# Binder design at the exposed sheet of an Eikenella HMA domain

The site on this HMA domain-containing protein from Eikenella poses a problem of mixed chemistry. Its strands expose nonpolar side chains among amides and arginines, and the neighbouring helices add charges of both signs. A binder has to cover the nonpolar patches while compensating the polar groups it cuts off from water.

Target sequence: MPQMLIQVSGMKNKTDGDRLVLKGETVAGVRMVNANHDDGRVVITHGDGFDLEAFKAALSAEGFTVA

Starting minibinder, 79 residues: SFFDDARRELERYEREFERLARDFADSDDEFVQLDISNMANKIRRLKRKLEQRDPEAYREFQKVIEQLKDLIAILRELQ

The two are predicted to dock like this:
């Protein structure tokens, strides 16, 4: 099951991390999102139909920036 | 009841998850460490909701159990 590690800025606390996870998990093809708000690392577990650009757009709508 | 059945199912998968996670306690793999810590938090929150018979558990249980099964499969492959 494929996983991708990305760097994200804009998470200031655990609440931001939880918000990122909830939004990211609405994106098509995403099975699970896990985030570390302290260092900005995000792991995406995904299947078929995952589109990284759609994921980036969803996070941008919440004020997060994918590096 | 749903709450009792869900708690038993969650606890069954939780036991396997914890057994597997012990093999990765000292891993430097950032994927694994983030996945394990976040899943442990999800399980703790869901167990609390099930114990309290919180109706939010209806929406949350199926998603968390499927994510937990996915993580178990990932950890087995990495052993």
């Amino acid at each position: 099951m494929p996983q991708m590690l990305i760097q994200v800025s804009g998470m200031k606390n655990k609440t931001d991390g939880d918000r990122l996870v909830l939004k990211g998990e609405t994106v098509a093809g995403v099975r699970m999102v896990n985030a570390n708000h302290d260092d900005g690392r995000v792991v995406i577990t995904h299947g078929d139909g995952f589109d990284l650009e759609a994921f980036k757009a969803a996070l941008s709508a919440e004020g997060f920036t994918v590096a | 009841s749903f709450f009792d059945d869900a708690r038993r199912e969650l606890e069954r998968y939780e036991r396997e998850f914890e057994r597997l996670a012990r093999d990765f306690a000292d891993s430097d793999d950032e994927f694994v460490q983030l996945d394990i810590s976040n899943m442990a938090n999800k399980i703790r929150r869901l167990k609390r909701k099930l114990e309290q018979r919180d109706p939010e558990a209806y929406r949350e249980f199926q998603k968390v159990i499927e994510q937990l099964k996915d993580l178990i499969a990932i950890l087995r492959e990495l052993q």

All structures and changes in binding described here are predictions, not measurements.

The binder meets the target with its second and third helices. Each step mutates the incumbent, the best design so far, and is compared with it.

## The charged rim and the strands within it

Step 1 combines Glu30→Gln and Gln67→Glu. Binder Glu30, on helix 2, forms a salt bridge with target Arg41. Binder Gln67, on helix 3, hydrogen-bonds to the target's Glu25 and Arg31 backbone and rests against its Met32. The variant ranks far worse, with no reliable bound arrangement. A lost salt bridge and a new acid beside target Glu25 could both contribute.

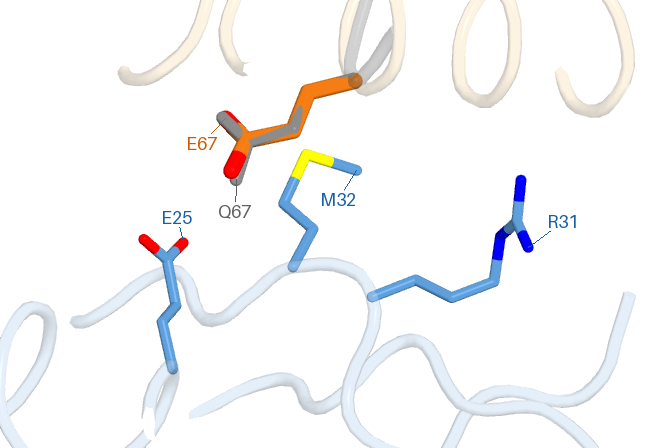
Gln67→Glu overlaid on the incumbent's pose, with the old side chain gray, the new one orange, and target Glu25, Arg31 and Met32 blue. Each close-up shows one of several predicted models, with close polar atoms joined by dashes; only those that persist from model to model count as bonds in the text.

Step 2 makes Asn41→Asp on helix 2, where the asparagine has no steady target partner. Predicted affinity rises sharply, and the variant becomes the incumbent. Binder Asp41 pairs with target Lys14, and binder Arg45 gains a salt bridge to target Asp18. These complementary charges probably outweigh the new acid's closeness to that same aspartate and a loosened contact between binder Ile74 and target Gln3.

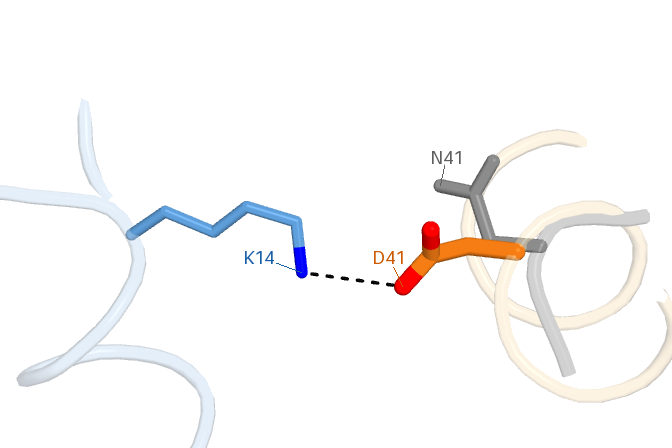
Asn41→Asp beside target Lys14.

In step 3, Asp70→Glu lengthens a helix 3 acid that touches target Met1 and pairs with target Arg31. Computed binding goes down steeply. Glutamate keeps both interactions, so the contacts do not explain the loss.

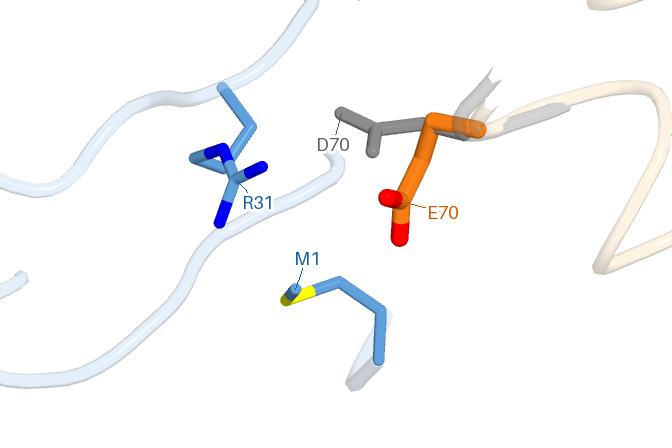
Asp70→Glu with target Met1 and Arg31.

Step 4 pairs Leu34→Val with Arg44→Glu on helix 2. The leucine lies across target Asn34, Ala35, Asn36, Val42 and Val43, while the arginine has no lasting contact. This is a far poorer predicted binder, and its placement is uncertain. Reduced packing or the charge reversal could be responsible.

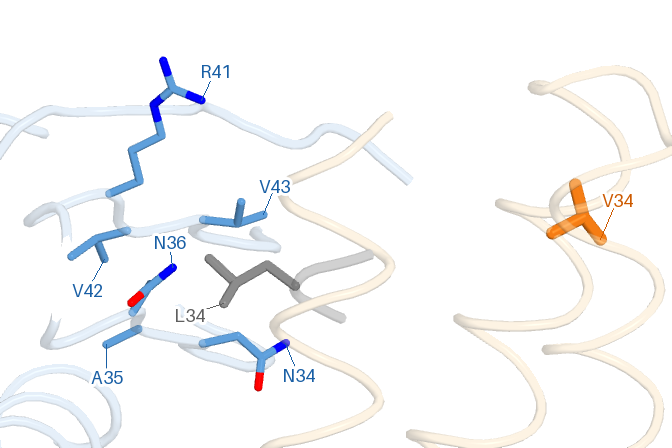
Leu34→Val overlaid on the incumbent's pose, near target Asn34, Ala35, Asn36 and Val43.

Step 5 introduces Gln67→Tyr and Ile74→Ser on helix 3. The glutamine bonds to target Glu25 and Arg31, and the isoleucine grazes target Gln3 and Thr45. Predicted affinity falls greatly, and no clear complex emerges. The ring may fit the glutamine's polar site badly, though this pair cannot assign the blame.

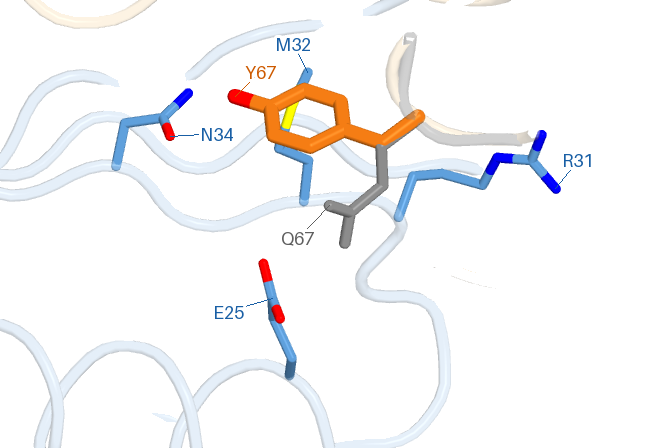
Gln67→Tyr overlaid on the incumbent's pose, near target Glu25, Arg31 and Met32.

Step 6 makes Glu30→Ala, at the salt bridge to target Arg41, and Met39→Phe, at a helix 2 residue that just reaches target Met32. The design ranks worse. The phenylalanine settles against that methionine and binder Lys42 bonds to the backbone of target Val33, but the alanine only skims target Leu5 and Arg41. The missing salt bridge is one possible cost, and the added bulk another.

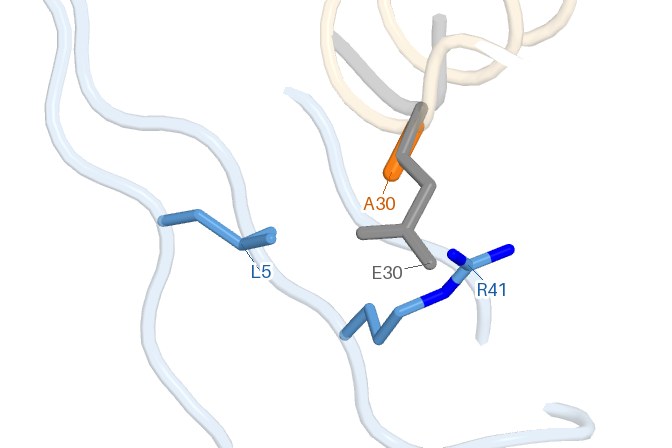
Glu30→Ala with target Leu5 and Arg41.

Step 7 combines Glu30→Leu and Ile74→Val, changing the partner of target Arg41 and the light contact with target Gln3 and Thr45. Together they are expected to hurt badly, and the binder has no dependable position. Leucine cannot pair with arginine's charge, which may account for part of the loss.

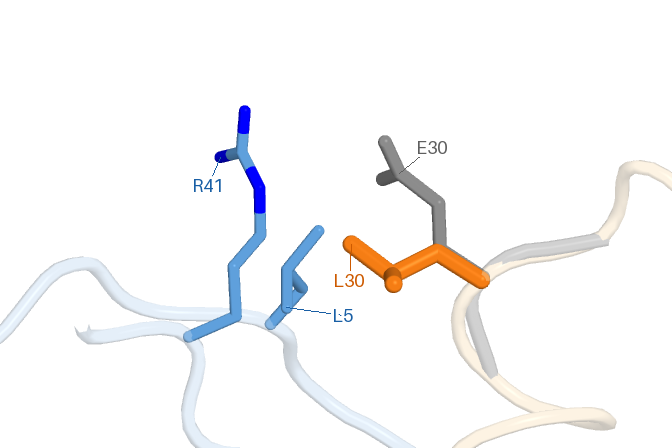
Glu30→Leu with target Leu5 and Arg41.

## The sheet's amides and the target's Met32

Step 8 makes Asp35→Gln on helix 2, where the aspartate hydrogen-bonds to target Gln3 and Asn34. The variant is a better predicted binder and is carried forward. The glutamine keeps the first bond and lies against target Asn34. Binder Ile74 regains target Gln3, while binder Phe31 and Leu34 give up some packing. A neutral amide that both donates and accepts hydrogen bonds is plausibly easier to bury here than a carboxylate.

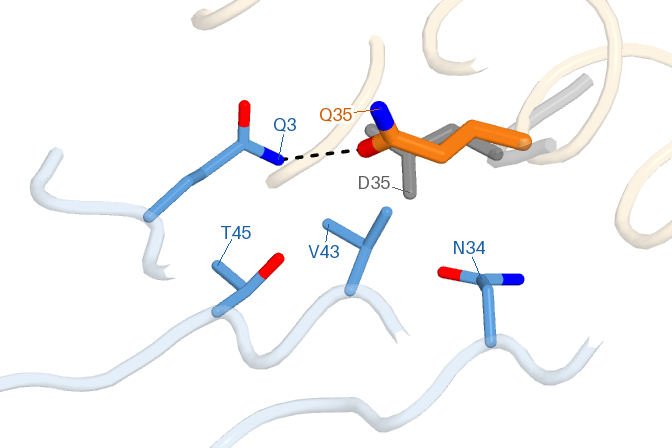
Asp35→Gln among target Gln3, Asn34, Val43 and Thr45.

Step 9 tests Met39→Phe alone, at the glancing contact with target Met32. Computed binding goes down. The ring makes fuller contact with that methionine, and binder Asn38 gains a bond to the backbone of target Ala35. These gains do not explain the result, although the rigid ring may carry a steric cost.

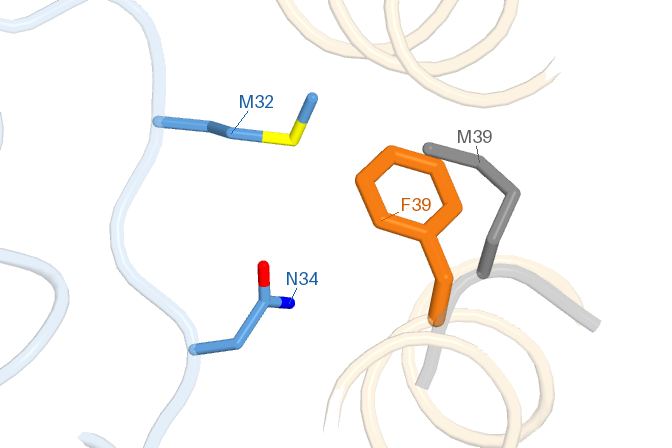
Met39→Phe beside target Met32 and Asn34.

Step 10 joins Gln67→Arg to Ile74→Val. The glutamine engages target Glu25, Arg31 and Met32, and the isoleucine now rests on target Gln3. The variant ranks far worse and has no trustworthy docking. Arginine might have paired with target Glu25, but its length and its charge near target Arg31 may count against it. The valine's share is unknown.

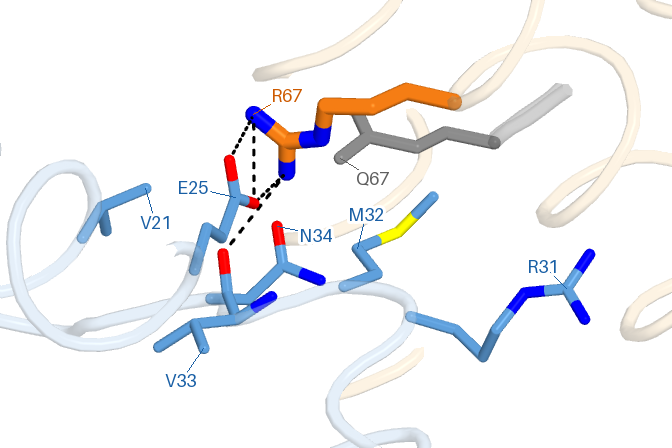
Gln67→Arg among target Val21, Glu25, Arg31 and Met32.

## The middle of the sheet and the outlying helix

Step 11 makes Leu34→Gln and Leu71→Phe. The first leucine covers target Asn34, Ala35 and Asn36, and the second, on helix 3, brushes target Met32. Predicted affinity is about the same, so the incumbent stays. The glutamine retains only target Asn36, while the phenylalanine presses against target Met32. A loss and a gain may be cancelling.

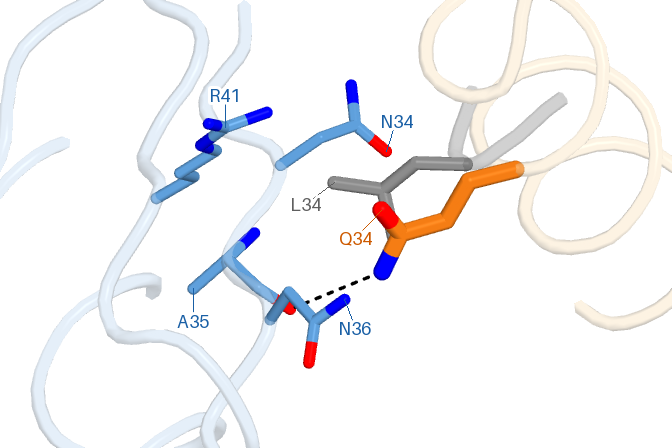
Leu34→Gln with target Asn34, Ala35, Asn36 and Arg41.

In step 12, Leu34→Lys alone replaces the side chain covering target Asn34 through Asn36. Computed binding drops sharply, leaving no well-defined complex. The likely difficulty is a positive charge held against the sheet close to target Arg41.

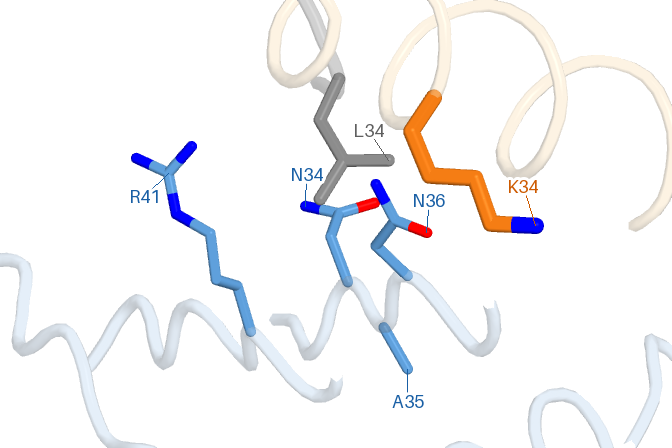
Leu34→Lys with target Asn34, Ala35, Asn36 and Arg41.

Step 13 puts Leu34→Phe over the same stretch and adds Ile74→Glu at the contact with target Gln3. The result is a much poorer predicted binder with an unresolved pose. The ring may be too bulky, or the acid may spoil the packing of helix 3.

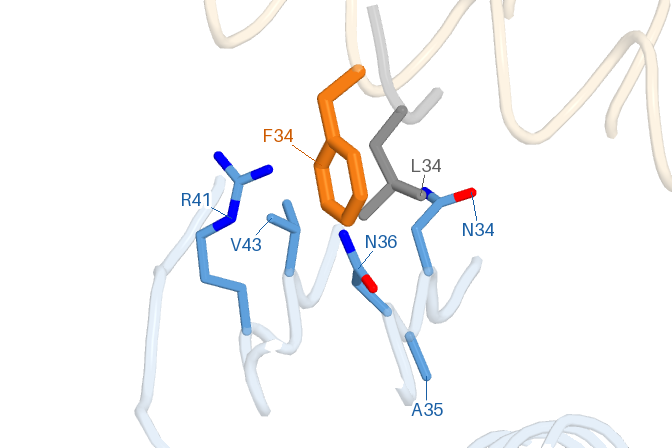
Leu34→Phe near target Asn34, Asn36, Arg41 and Val43.

Step 14 makes Glu9→Gln on helix 1, at a residue with no stable target contact. The ranking is essentially unchanged, and the mutation is not kept. Glutamine finds no partner either, which probably explains the indifference.

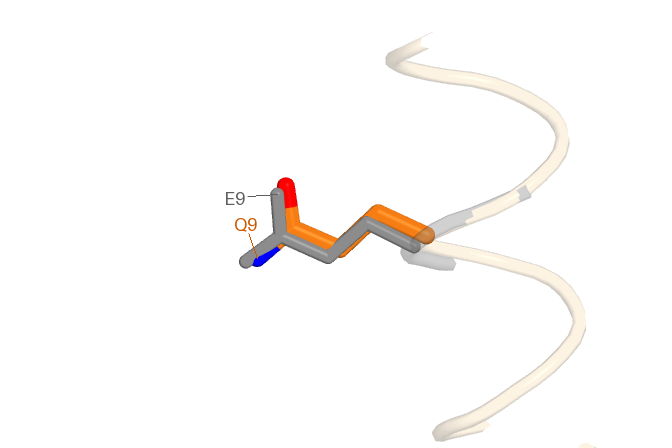
Glu9→Gln, with no target residue close enough to draw.

## The strand edge beside the target's Glu25

Step 15 isolates Gln67→Tyr, replacing the amide that bonds to the target's Glu25 and Arg31 backbone. Predicted affinity falls a long way, and the binder cannot be placed with confidence. Tyrosine therefore does damage without the serine of step 5, probably because its ring cannot reproduce the amide's bonding geometry.

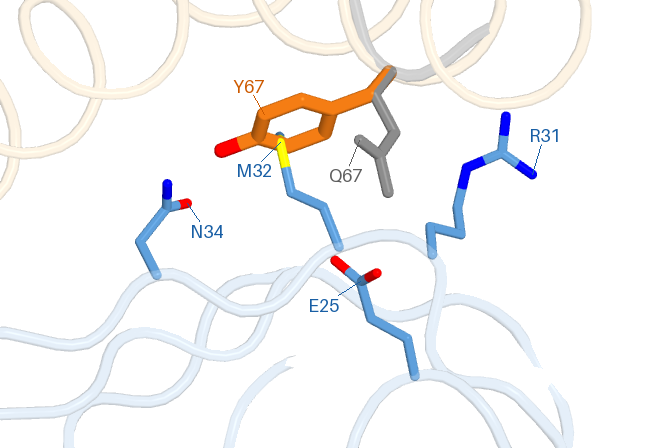
Gln67→Tyr overlaid on the incumbent's pose, with target Glu25, Arg31, Met32 and Asn34.

Step 16 applies Gln67→Glu alone to the same hydrogen-bonding site. It ranks far worse, again without a credible complex. Glutamate has nearly the shape of glutamine, so the likely cause is chemical: it removes a hydrogen-bond donor and sets a negative charge against target Glu25.

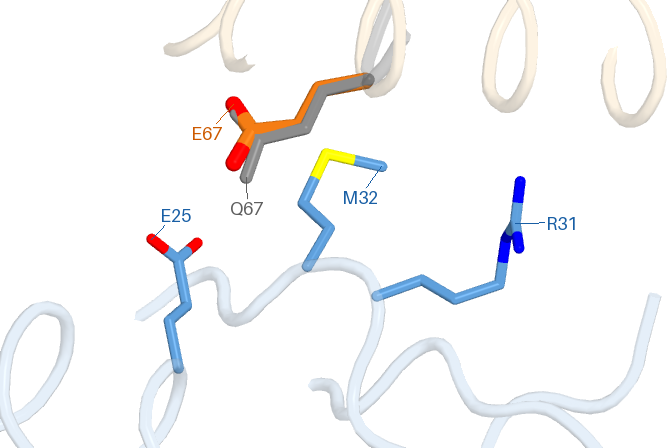
Gln67→Glu overlaid on the incumbent's pose, with target Glu25, Arg31 and Met32.

## Helix 2 against the sheet

Step 17 combines Phe31→Glu and Leu34→Val. In the incumbent, the phenylalanine touches target Leu5, Arg41 and Val43, and the leucine covers target Asn34 through Asn36. Computed binding goes up, and both mutations are kept. The glutamate still contacts target Leu5 and Val43, while the valine holds the leucine's partners and adds target Val43. Binder Asn38 also bonds to the backbone of target Ala35.

Smaller side chains may let the helix seat better, but neither mutation can take the credit alone. Valine is evidently acceptable in this setting, so the loss in step 4 may reflect Arg44→Glu or the different neighbours.

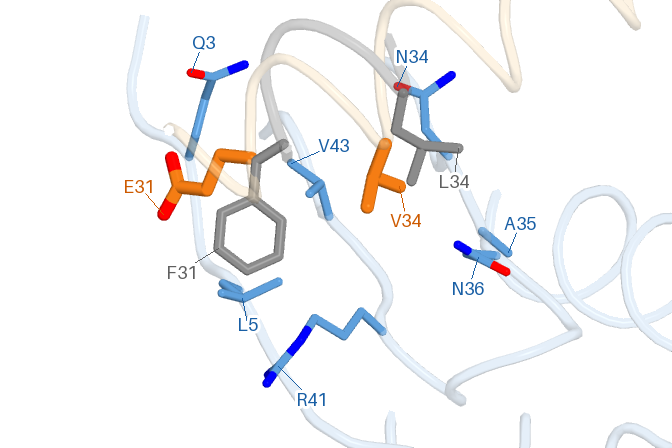
Leu34→Val and Phe31→Glu over target Leu5, Asn34, Ala35, Asn36, Arg41 and Val43.

Step 18 makes Arg19→Asp, at a helix 1 position with no regular target contact, and Asn38→Gly, at the amide bonded to the target's Asn34 and Ala35 backbone. The pair ranks better and gives the new incumbent. Glycine hardly reaches target Asn34, but binder Gln35 now hydrogen-bonds to that residue and to target Thr45. Removing a side chain may free the glutamine to bond more fully, though a longer-range effect of the charge reversal is also possible.

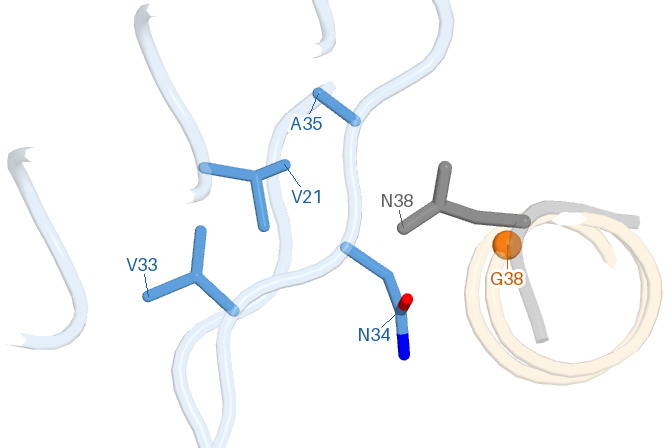
Asn38→Gly facing target Val21, Val33, Asn34 and Ala35.

Step 19 pairs Glu31→Met with Arg48→Gly. The glutamate lies on target Leu5 and Val43, and the arginine has no persistent partner. Predicted affinity holds roughly level, and the incumbent stays. Methionine adds contacts with target Gln3 and Met4, so extra packing here seems to bring little, unless the glycine offsets it.

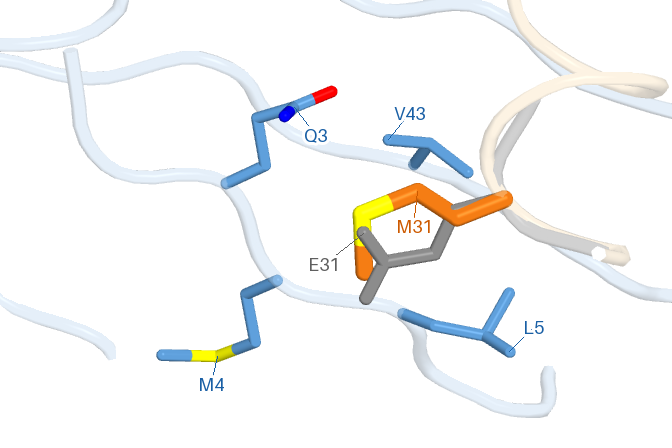
Glu31→Met with target Gln3, Met4, Leu5 and Val43.

## The whole interface

The best design comes from step 18 and carries Arg19→Asp, Phe31→Glu, Leu34→Val, Asp35→Gln, Asn38→Gly and Asn41→Asp. It ranks far better than the start, and its interface is predicted with confidence.

Final sequence: SFFDDARRELERYEREFEDLARDFADSDDEEVQVQISGMADKIRRLKRKLEQRDPEAYREFQKVIEQLKDLIAILRELQ

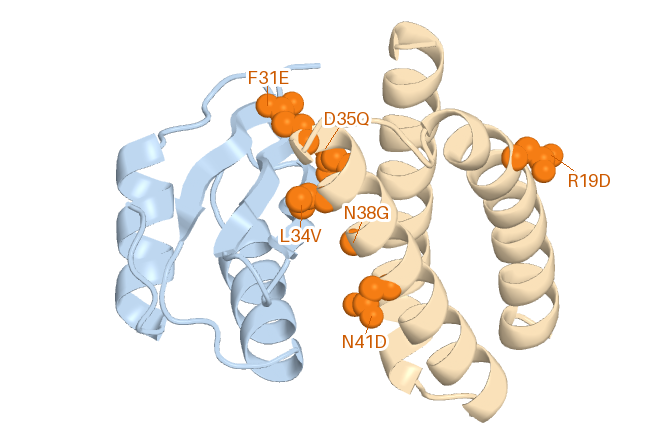
The final complex, with the target pale blue, the binder pale orange, and side chains that differ from the start as orange spheres.

The predictions favor matched charges around the rim. The clearest gain is binder Asp41, which works with binder Arg45 to complement target Lys14 and Asp18. Binder Lys42 and Lys63 both pair with target Glu25, though neither is varied. Binder position 70 prefers aspartate to glutamate against target Arg31. Binder Glu30 appears worth keeping opposite target Arg41, although every replacement comes with a second mutation.

Along the strands, the predictions favor glutamine at binder positions 35 and 67. They also favor a compact helix 2 face, with Val34 alongside Glu31 and glycine at 38, on the evidence of paired mutations. Binder position 31 need not be aromatic. The substitutions to avoid, each expected to hurt on its own, are lysine at 34, phenylalanine at 39, glutamate or tyrosine at 67, and glutamate at 70.